Mutating a nanobody against tetracycline repressor protein class D

The starting design is a nanobody modelled against tetracycline repressor protein class D, with its three CDR loops and part of its framework resting on a helical patch and an extended segment near the target's N-terminus. Every structure and outcome here comes from computational prediction, and none has been measured.

Target sequence: MAAKPGGKKQPKPGKLPRPSREPRSEPPLSLERIVATAVELLDTQGIDGLTMRRLADRLGSGVMSLYWHVDNKEDVFDLALDKVLESRAPPEKAKPQGWREEAVYVLEDWRASMLRHPWSASLLPRRALGPNILGRLELLANTLSKAGVADADLNVAIWSLWNHVMGSTITRASFDMSDDDRAAAQQRLTSLSERYPKIERSRLLLDNDWDGTFRKGLDYLLDGLAPIR

Starting nanobody: DVQLVESGGGLVQAGGSLRLSCAASGFTFSNYVMYWGRQAPGKGREWVSGINPAGDATAYASSVKGRFTISRDNAKNTLYLQMNNLKPEDTALYYCARRINVRKQEFYWGQGTQVTVSS

Predicted complex (target, then binder):
């Protein structure tokens, strides 16, 4: 007999009573504890540092106990990613006034969350989008509609702003040149200034105002997205 | 479609052994935790054992620990339960299961294979 009665129909799901927990000194497992611990492992050890075994060890539990709360490691990645991307409402006194301040707040809040958790920029493009992430995208879409962006243009507008957040976050998180290394690189560029005079004069390799560059780049994009009559 | 087909049950005397198999299809077997459960006559379903996707972590109900061994062969999409030192209390319909929804604790089940342990 096949595993499903009737061949063509999925069998009706059944319940399986949860086994008793084994006694331990740790607080009882919860989904909240599992996700919080996963975020800590990701923050301290990167994507490769999160395994079900390490998670169980950190929680003081057996590996199989985790599986009563999550289906697999991929679920843990998705839950951790969505957790760290929960948006923060502005304080009531600092609420954005108008669509442009709203867009700046939404995108800077998004960037700040990803900079606090650098692994998130690497995972987000490859993962299913959870409710917090979808909420950010919908808020952004509503803000762009207030700005006059037509529904037909929302796809490109959202992706343009997404790419700005993601690209700036990945670049900032990956940056590893010391001040001395940057000065040396600029000096080599100066020795080539007849060949590359514009980038030599721009001080491209010395002036790293990451926050200012992000904000000015955002302003360029928002100016370009504003509707023309 | 998900299919789970158990086999290997039968009649055995107390103290004996049986090995159950569960052939799985319709999903990527190696990605899922797999379980054995049982239902004795007139009783509710009871969890027996579970095994993680890699096969290197297992758990057992206290009533079977030390006597039963769960294992899996991901190349053959097959789950196993080796049952040793069987007792009359182990008489039940045995079925393998894959969870559908962790929040609801719902499972796909096979039809089961009968194990009857006589004294």
């Amino acid at each position: 007999m096949a595993a499903k009665p009737g061949g063509k129909k999925q069998p009706k799901p059944g319940k399986l009573p949860r086994p008793s927990r084994e006694p331990r000194s740790e607080p009882p497992l919860s989904l909240e504890r599992i996700v919080a611990t996963a975020v800590e492992l990701l923050d301290t050890q990167g994507i490769d540092g999160l395994t079900m075994r390490r998670l169980a060890d950190r929680l003081g539990s057996g590996v199989m106990s985790l599986y009563w709360h999550v289906d697999n490691k991929e679920d843990v990645f998705d839950l951790a990613l969505d957790k760290v991307l929960e948006s923060r409402a502005p304080p009531e006194k600092a609420k954005p006034q108008g669509w442009r301040e709203e867009a700046v707040y939404v995108l800077e809040d998004w960037r700040a969350s990803m900079l606090r958790h650098p692994w998130s920029a690497s995972l987000l493009p490859r993962r299913a989008l959870g409710p917090n992430i979808l909420g950010r995208l919908e808020l952004l879409a509503n803000t762009l509609s207030k700005a006059g962006v037509a529904d037909a243009d929302l796809n490109v507008a959202i992706w343009s702003l997404w790419n700005h957040v993601m690209g700036s976050t990945i670049t900032r998180a990956s940056f590893d040149m010391s001040d001395d290394d940057r000065a040396a690189a600029q000096q080599r560029l100066t020795s080539l200034s007849e060949r590359y005079p514009k980038i030599e004069r721009s001080r491209l390799l010395l002036d790293n105002d990451w926050d200012g560059t992000f904000r000015k780049g955002l302003d360029y994009l928002l100016d370009g997205l504003a509707p023309i009559r | 479609d998900v299919q789970l087909v158990e086999s290997g049950g039968g009649l055995v005397q107390a103290g004996g052994s049986l090995r159950l198999s569960c052939a799985a299809s319709g999903f990527t077997f190696s990605n899922y935790v797999m379980y054995w459960g049982r239902q004795a006559p007139g009783k509710g379903r009871e969890w027996v054992s579970g095994i993680n996707p890699a096969g290197d972590a297992t758990a057992y109900a206290s009533s079977v620990k030390g006597r039963f061994t769960i294992s899996r062969d991901n190349a053959k999409n097959t789950l196993y339960l080796q049952m040793n030192n069987l007792k009359p209390e182990d008489t039940a319909l045995y079925y393998c299961a894959r969870r559908i929804n962790v929040r609801k604790q719902e499972f796909y089940w096979g039809q089961g294979t009968q194990v009857t342990v006589s004294s």

Numbering is sequential along each chain, with no antibody scheme. On the helical patch, binder V33, N52 and P53 gather around target Y67, while binder A57 and A59 lie against target M64. Binder R99 hydrogen-bonds to the nearby target backbone and forms a salt bridge with target D71. Along the extended segment, binder F107 pairs backbone to backbone with target G14, and joins binder Y35, W47 and W109 around target L16. Each step mutates the template, meaning the best nanobody so far, and is compared with it.

Step 1 combines V33R and Y35F in CDR1, and the pair is predicted to be harmless. The arginine keeps the valine's contact with target Y67 and adds a hydrogen bond to the backbone of target D71, while the ring at 35 moves from target L16 to W68. The pose shifts and some CDR2 packing disappears, so gains and losses may cancel. The template stays as it is.

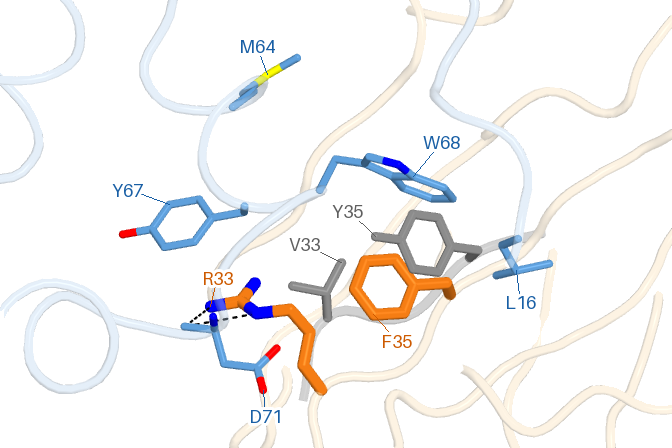
V33R and Y35F near target L16, M64, Y67, W68 and D71, with old side chains in gray, new ones in orange and target residues in blue. Here and below, any dashes link polar atoms that lie close in one sampled model; only those that persist from model to model count as bonds in the text.

Step 2, E106D in CDR3, comes out level in the prediction. The glutamate only grazes target G14, whereas the aspartate forms a salt bridge with target K15. Surface charge pairs often bring little because water already solvates them well, which may apply here. The mutation is not kept.

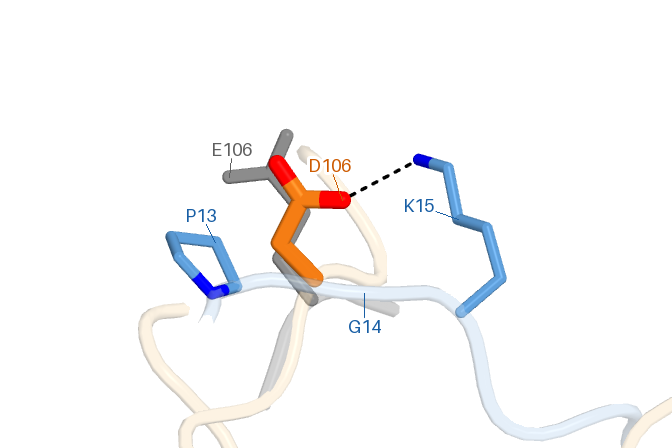
E106D beside target P13, G14 and K15.

Step 3 is A57E in CDR2, a large predicted loss. The alanine sits against target V63 and M64, and with glutamate the nanobody has no reliable placement. A longer, charged side chain probably fits poorly against this nonpolar pair, so alanine stays.

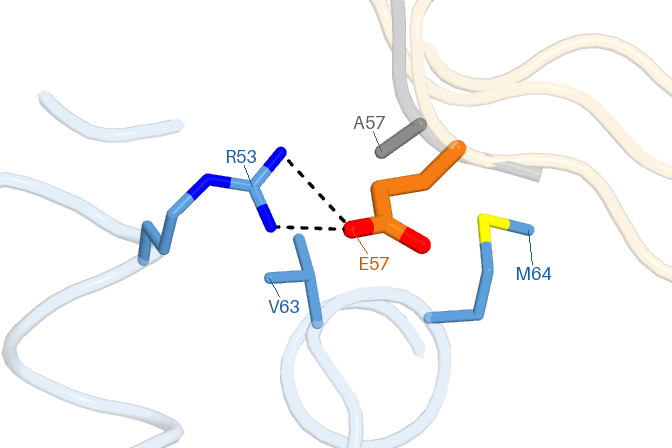
A57E with target R53, V63 and M64.

In step 4, Q105L in CDR3 is expected to reduce affinity and is dropped. The glutamine lies against target W68 and hydrogen-bonds to its backbone. A leucine side chain cannot make that bond, a plausible cause, although the mutant complex is too uncertain to show new contacts.

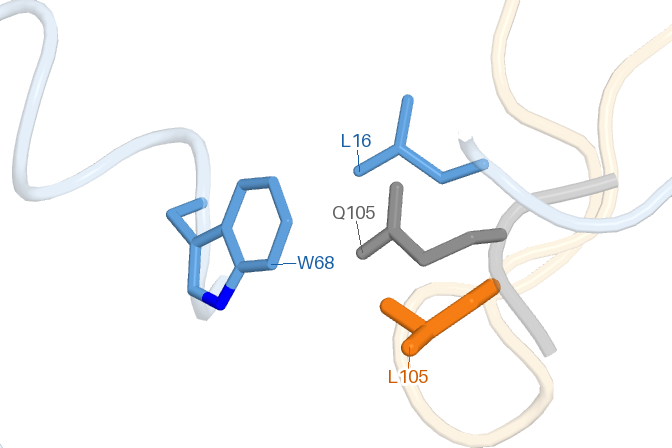
Q105L near target L16 and W68.

Step 5, E106V, leaves predicted binding about where it was. In place of the glutamate's glancing contact with target G14, the valine leans on target P13, and binder Y108 picks up target P11. The extra packing apparently counts for little, and the glutamate remains.

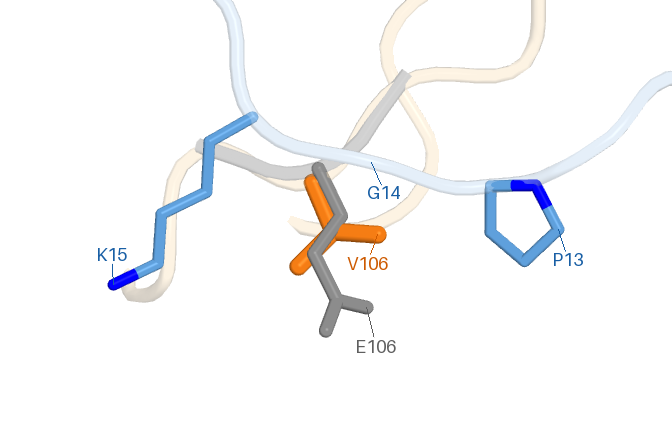
E106V beside target P13, G14 and K15.

Step 6, N52M in CDR2, is predicted to diminish binding sharply. The asparagine rests on target Y67, and the methionine variant gives no dependable pose. The site may need a compact side chain, and the template keeps asparagine.

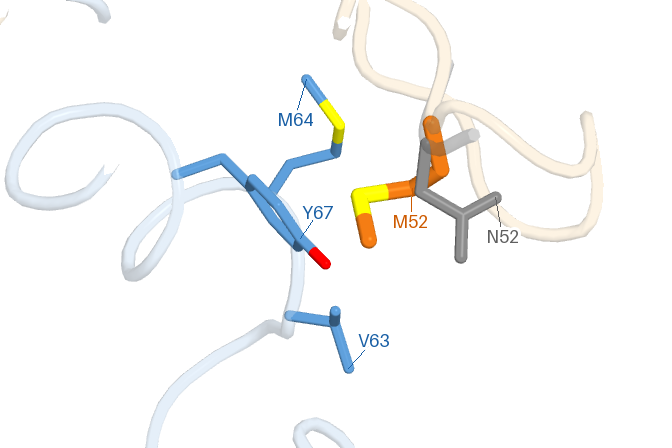
N52M with target V63, M64 and Y67.

Step 7, Y35W in CDR1, is predicted to boost binding and becomes the template. The tyrosine touches target L16, while the tryptophan reaches target M64, Y67 and W68. Its broader ring system probably covers this nonpolar, aromatic face more fully than tyrosine or phenylalanine can. Elsewhere, binder R103 gains a hydrogen bond to the backbone of target H69, although binder W47 and W109 give up some packing.

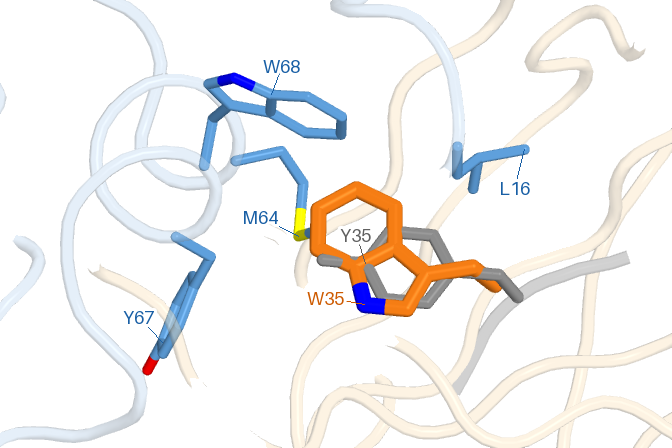
Y35W with target L16, M64, Y67 and W68.

In step 8, N52H comes out far behind in the prediction and is discarded. The histidine keeps the asparagine's contact with target Y67 and even adds a hydrogen bond to it. However, binder P53 comes away from target Y67 and binder A57 from target V63. The ring may push its CDR2 neighbours off the helix, at a cost the new bond cannot repay.

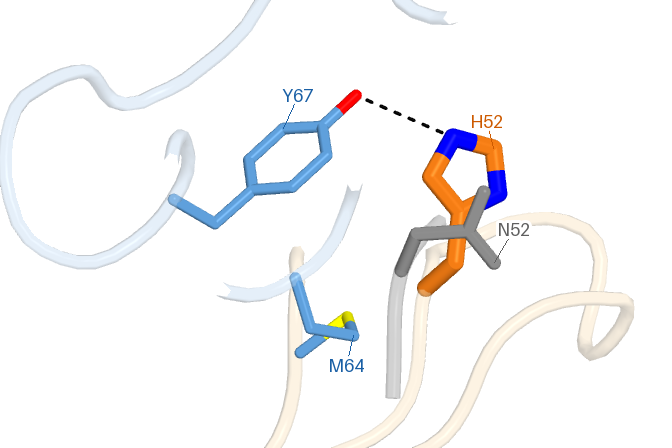
N52H next to target M64 and Y67.

Step 9, E106N, is predicted to be neutral, so the template is unchanged. Like the glutamate, the asparagine only brushes target G14. Acidic, nonpolar and neutral polar side chains all fare alike here, which suggests that the interface depends little on this one.

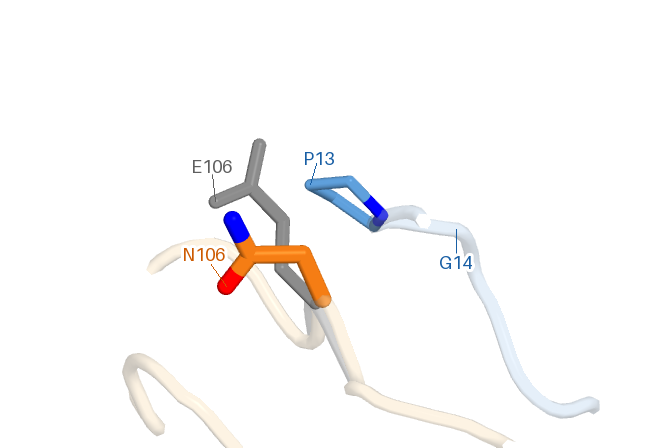
E106N near target P13 and G14.

Step 10, R99I in CDR3, is a predicted gain and is carried forward. The arginine has hydrogen bonds to the backbone of target Y67, W68 and V70 and a salt bridge with target D71, whereas the isoleucine simply rests against D71. Binder W47 and V102 gain packing against target W68, and V102 adds a backbone hydrogen bond to target D71, while binder W35, N52 and P53 each lose contact with part of the helix. With so much given up, the contacts do not readily explain the gain.

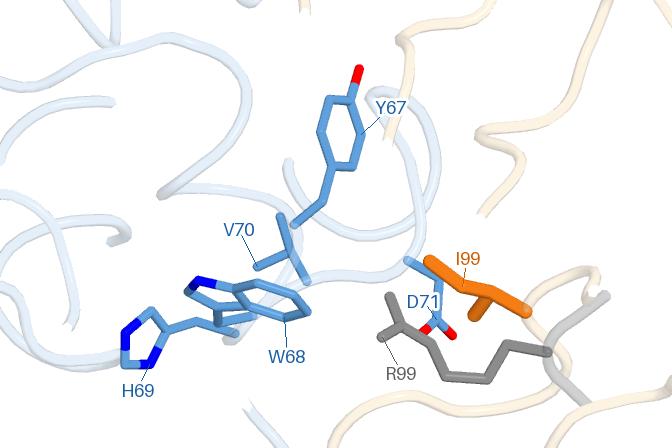
R99I with target Y67, W68, H69, V70 and D71.

Step 11, F107D in CDR3, is predicted to be very harmful. The phenylalanine lies on target L16 and pairs its backbone with target G14. The aspartate instead hydrogen-bonds to the backbone of target L16, the nanobody shifts, and binder I99 leaves target D71. Replacing a ring with a charge beside a leucine probably removes a nonpolar anchor, so phenylalanine stays.

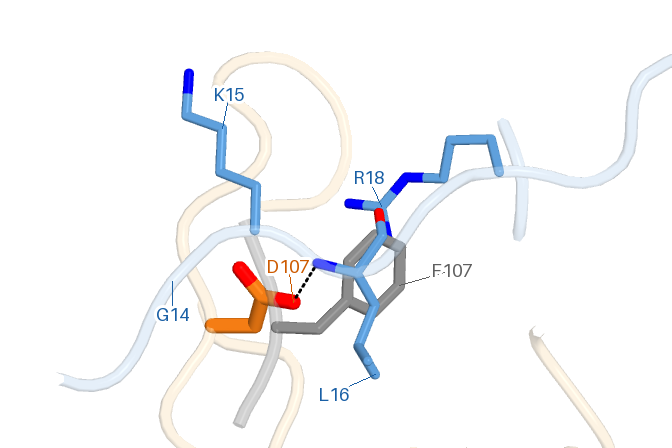
F107D beside target G14, K15, L16 and R18.

Step 12 pairs N31R in CDR1 with I99R in CDR3, and together they are expected to enhance affinity. Binder N31 has no lasting contact with the target, but R31 makes a backbone hydrogen bond to target N72. Where the isoleucine only touches target D71, the restored arginine regains its salt bridge and backbone bonds and lies along target H69, V70 and D71. The pose moves, bringing binder Y32 and V33 onto target D71, while binder A57 draws back from target V63 and M64 and binder D56 loses a salt bridge with target R53. Both mutations enter the template. It now differs from the step 7 design only by N31R, so that mutation appears helpful when 99 is arginine, though I99R cannot be credited separately.

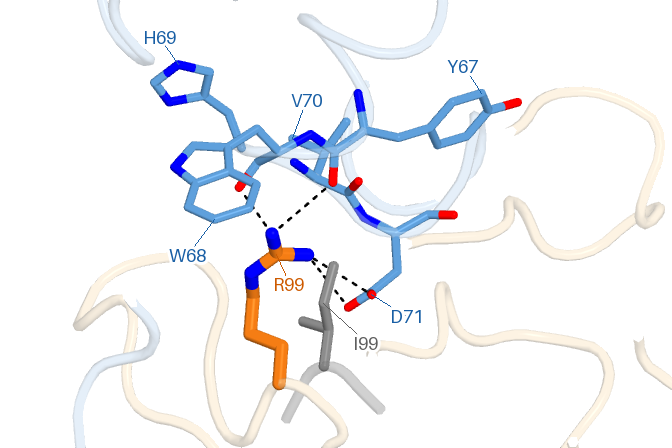
I99R with target Y67, W68, H69, V70 and D71.

Step 13, W35Y with A57F, brings a large predicted loss and is rejected. The tyrosine keeps the tryptophan's contacts with target L16 and W68 but not those with M64 and Y67. The phenylalanine reaches target R53, V63 and M64, where the alanine now hardly meets M64, and binder Q105 loses its bond to the backbone of target H69. Less coverage at 35 and crowding at 57 would both fit earlier steps, but their shares cannot be separated.

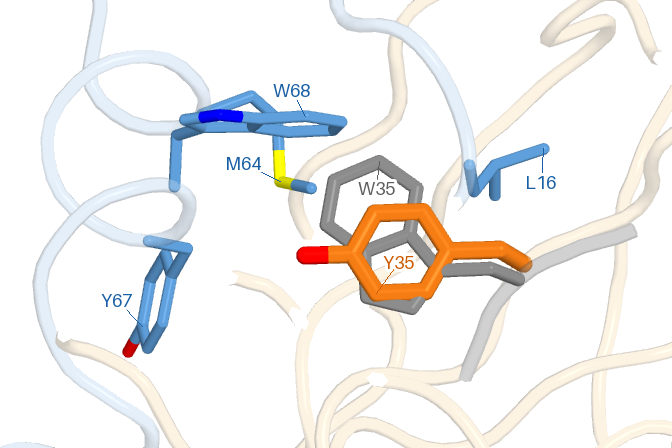
W35Y near target L16, M64, Y67 and W68.

In step 14, N52F and Q105S together are expected to reduce affinity greatly, and neither is kept. The phenylalanine extends the asparagine's contact with target Y67 to V63 and M64, but binder P53 loses target Y67, as it does with histidine at 52. The serine gives up the glutamine's bond to the backbone of target H69 and only skims target K15. Extra bulk at 52, the missing bond at 105, or both could be responsible.

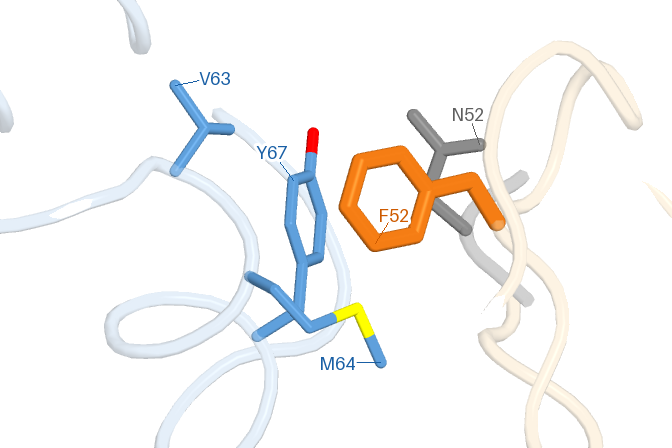
N52F with target V63, M64 and Y67.

The best design overall is the template from step 12. It differs from the start by N31R and Y35W, comes out far ahead of it in the prediction, and has a confidently modelled interface.

Final nanobody: DVQLVESGGGLVQAGGSLRLSCAASGFTFSRYVMWWGRQAPGKGREWVSGINPAGDATAYASSVKGRFTISRDNAKNTLYLQMNNLKPEDTALYYCARRINVRKQEFYWGQGTQVTVSS

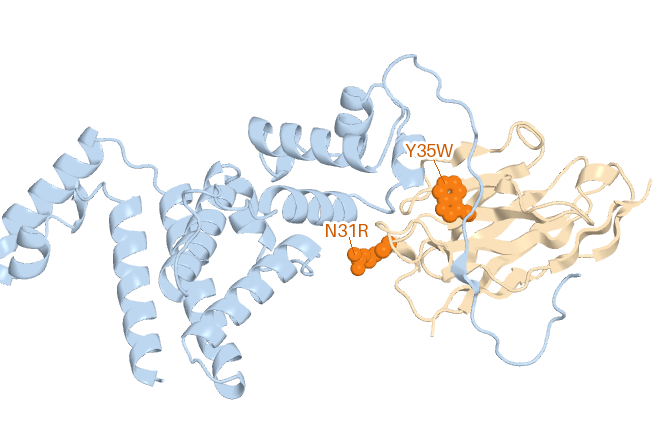
The whole final complex, with the target in pale blue, the nanobody in pale orange and the side chains that differ from the start as orange spheres.

The predictions favor a binder that holds both the helical patch and the extended segment of this target. They favor tryptophan at binder 35, spanning target L16, M64, Y67 and W68, with binder W47 and F107 adding aromatic cover around target L16 and the backbones of binder F107 and W109 pairing with target G14 and K12. Around target H69 to N72, the preferred contacts are more polar: arginine at 31, glutamine at 105 bonding to the target backbone, and arginine at 99 pairing with target D71, although isoleucine at 99 does better when 31 is asparagine. Against target M64 and Y67, CDR2 fares best with compact side chains, asparagine at 52 and alanine at 57, while position 106 tolerates every replacement tried. The predictions argue against larger residues at 52, an acidic side chain at 57 or 107, leucine at 105, and possibly bulk at 57, even where a replacement makes new contacts of its own.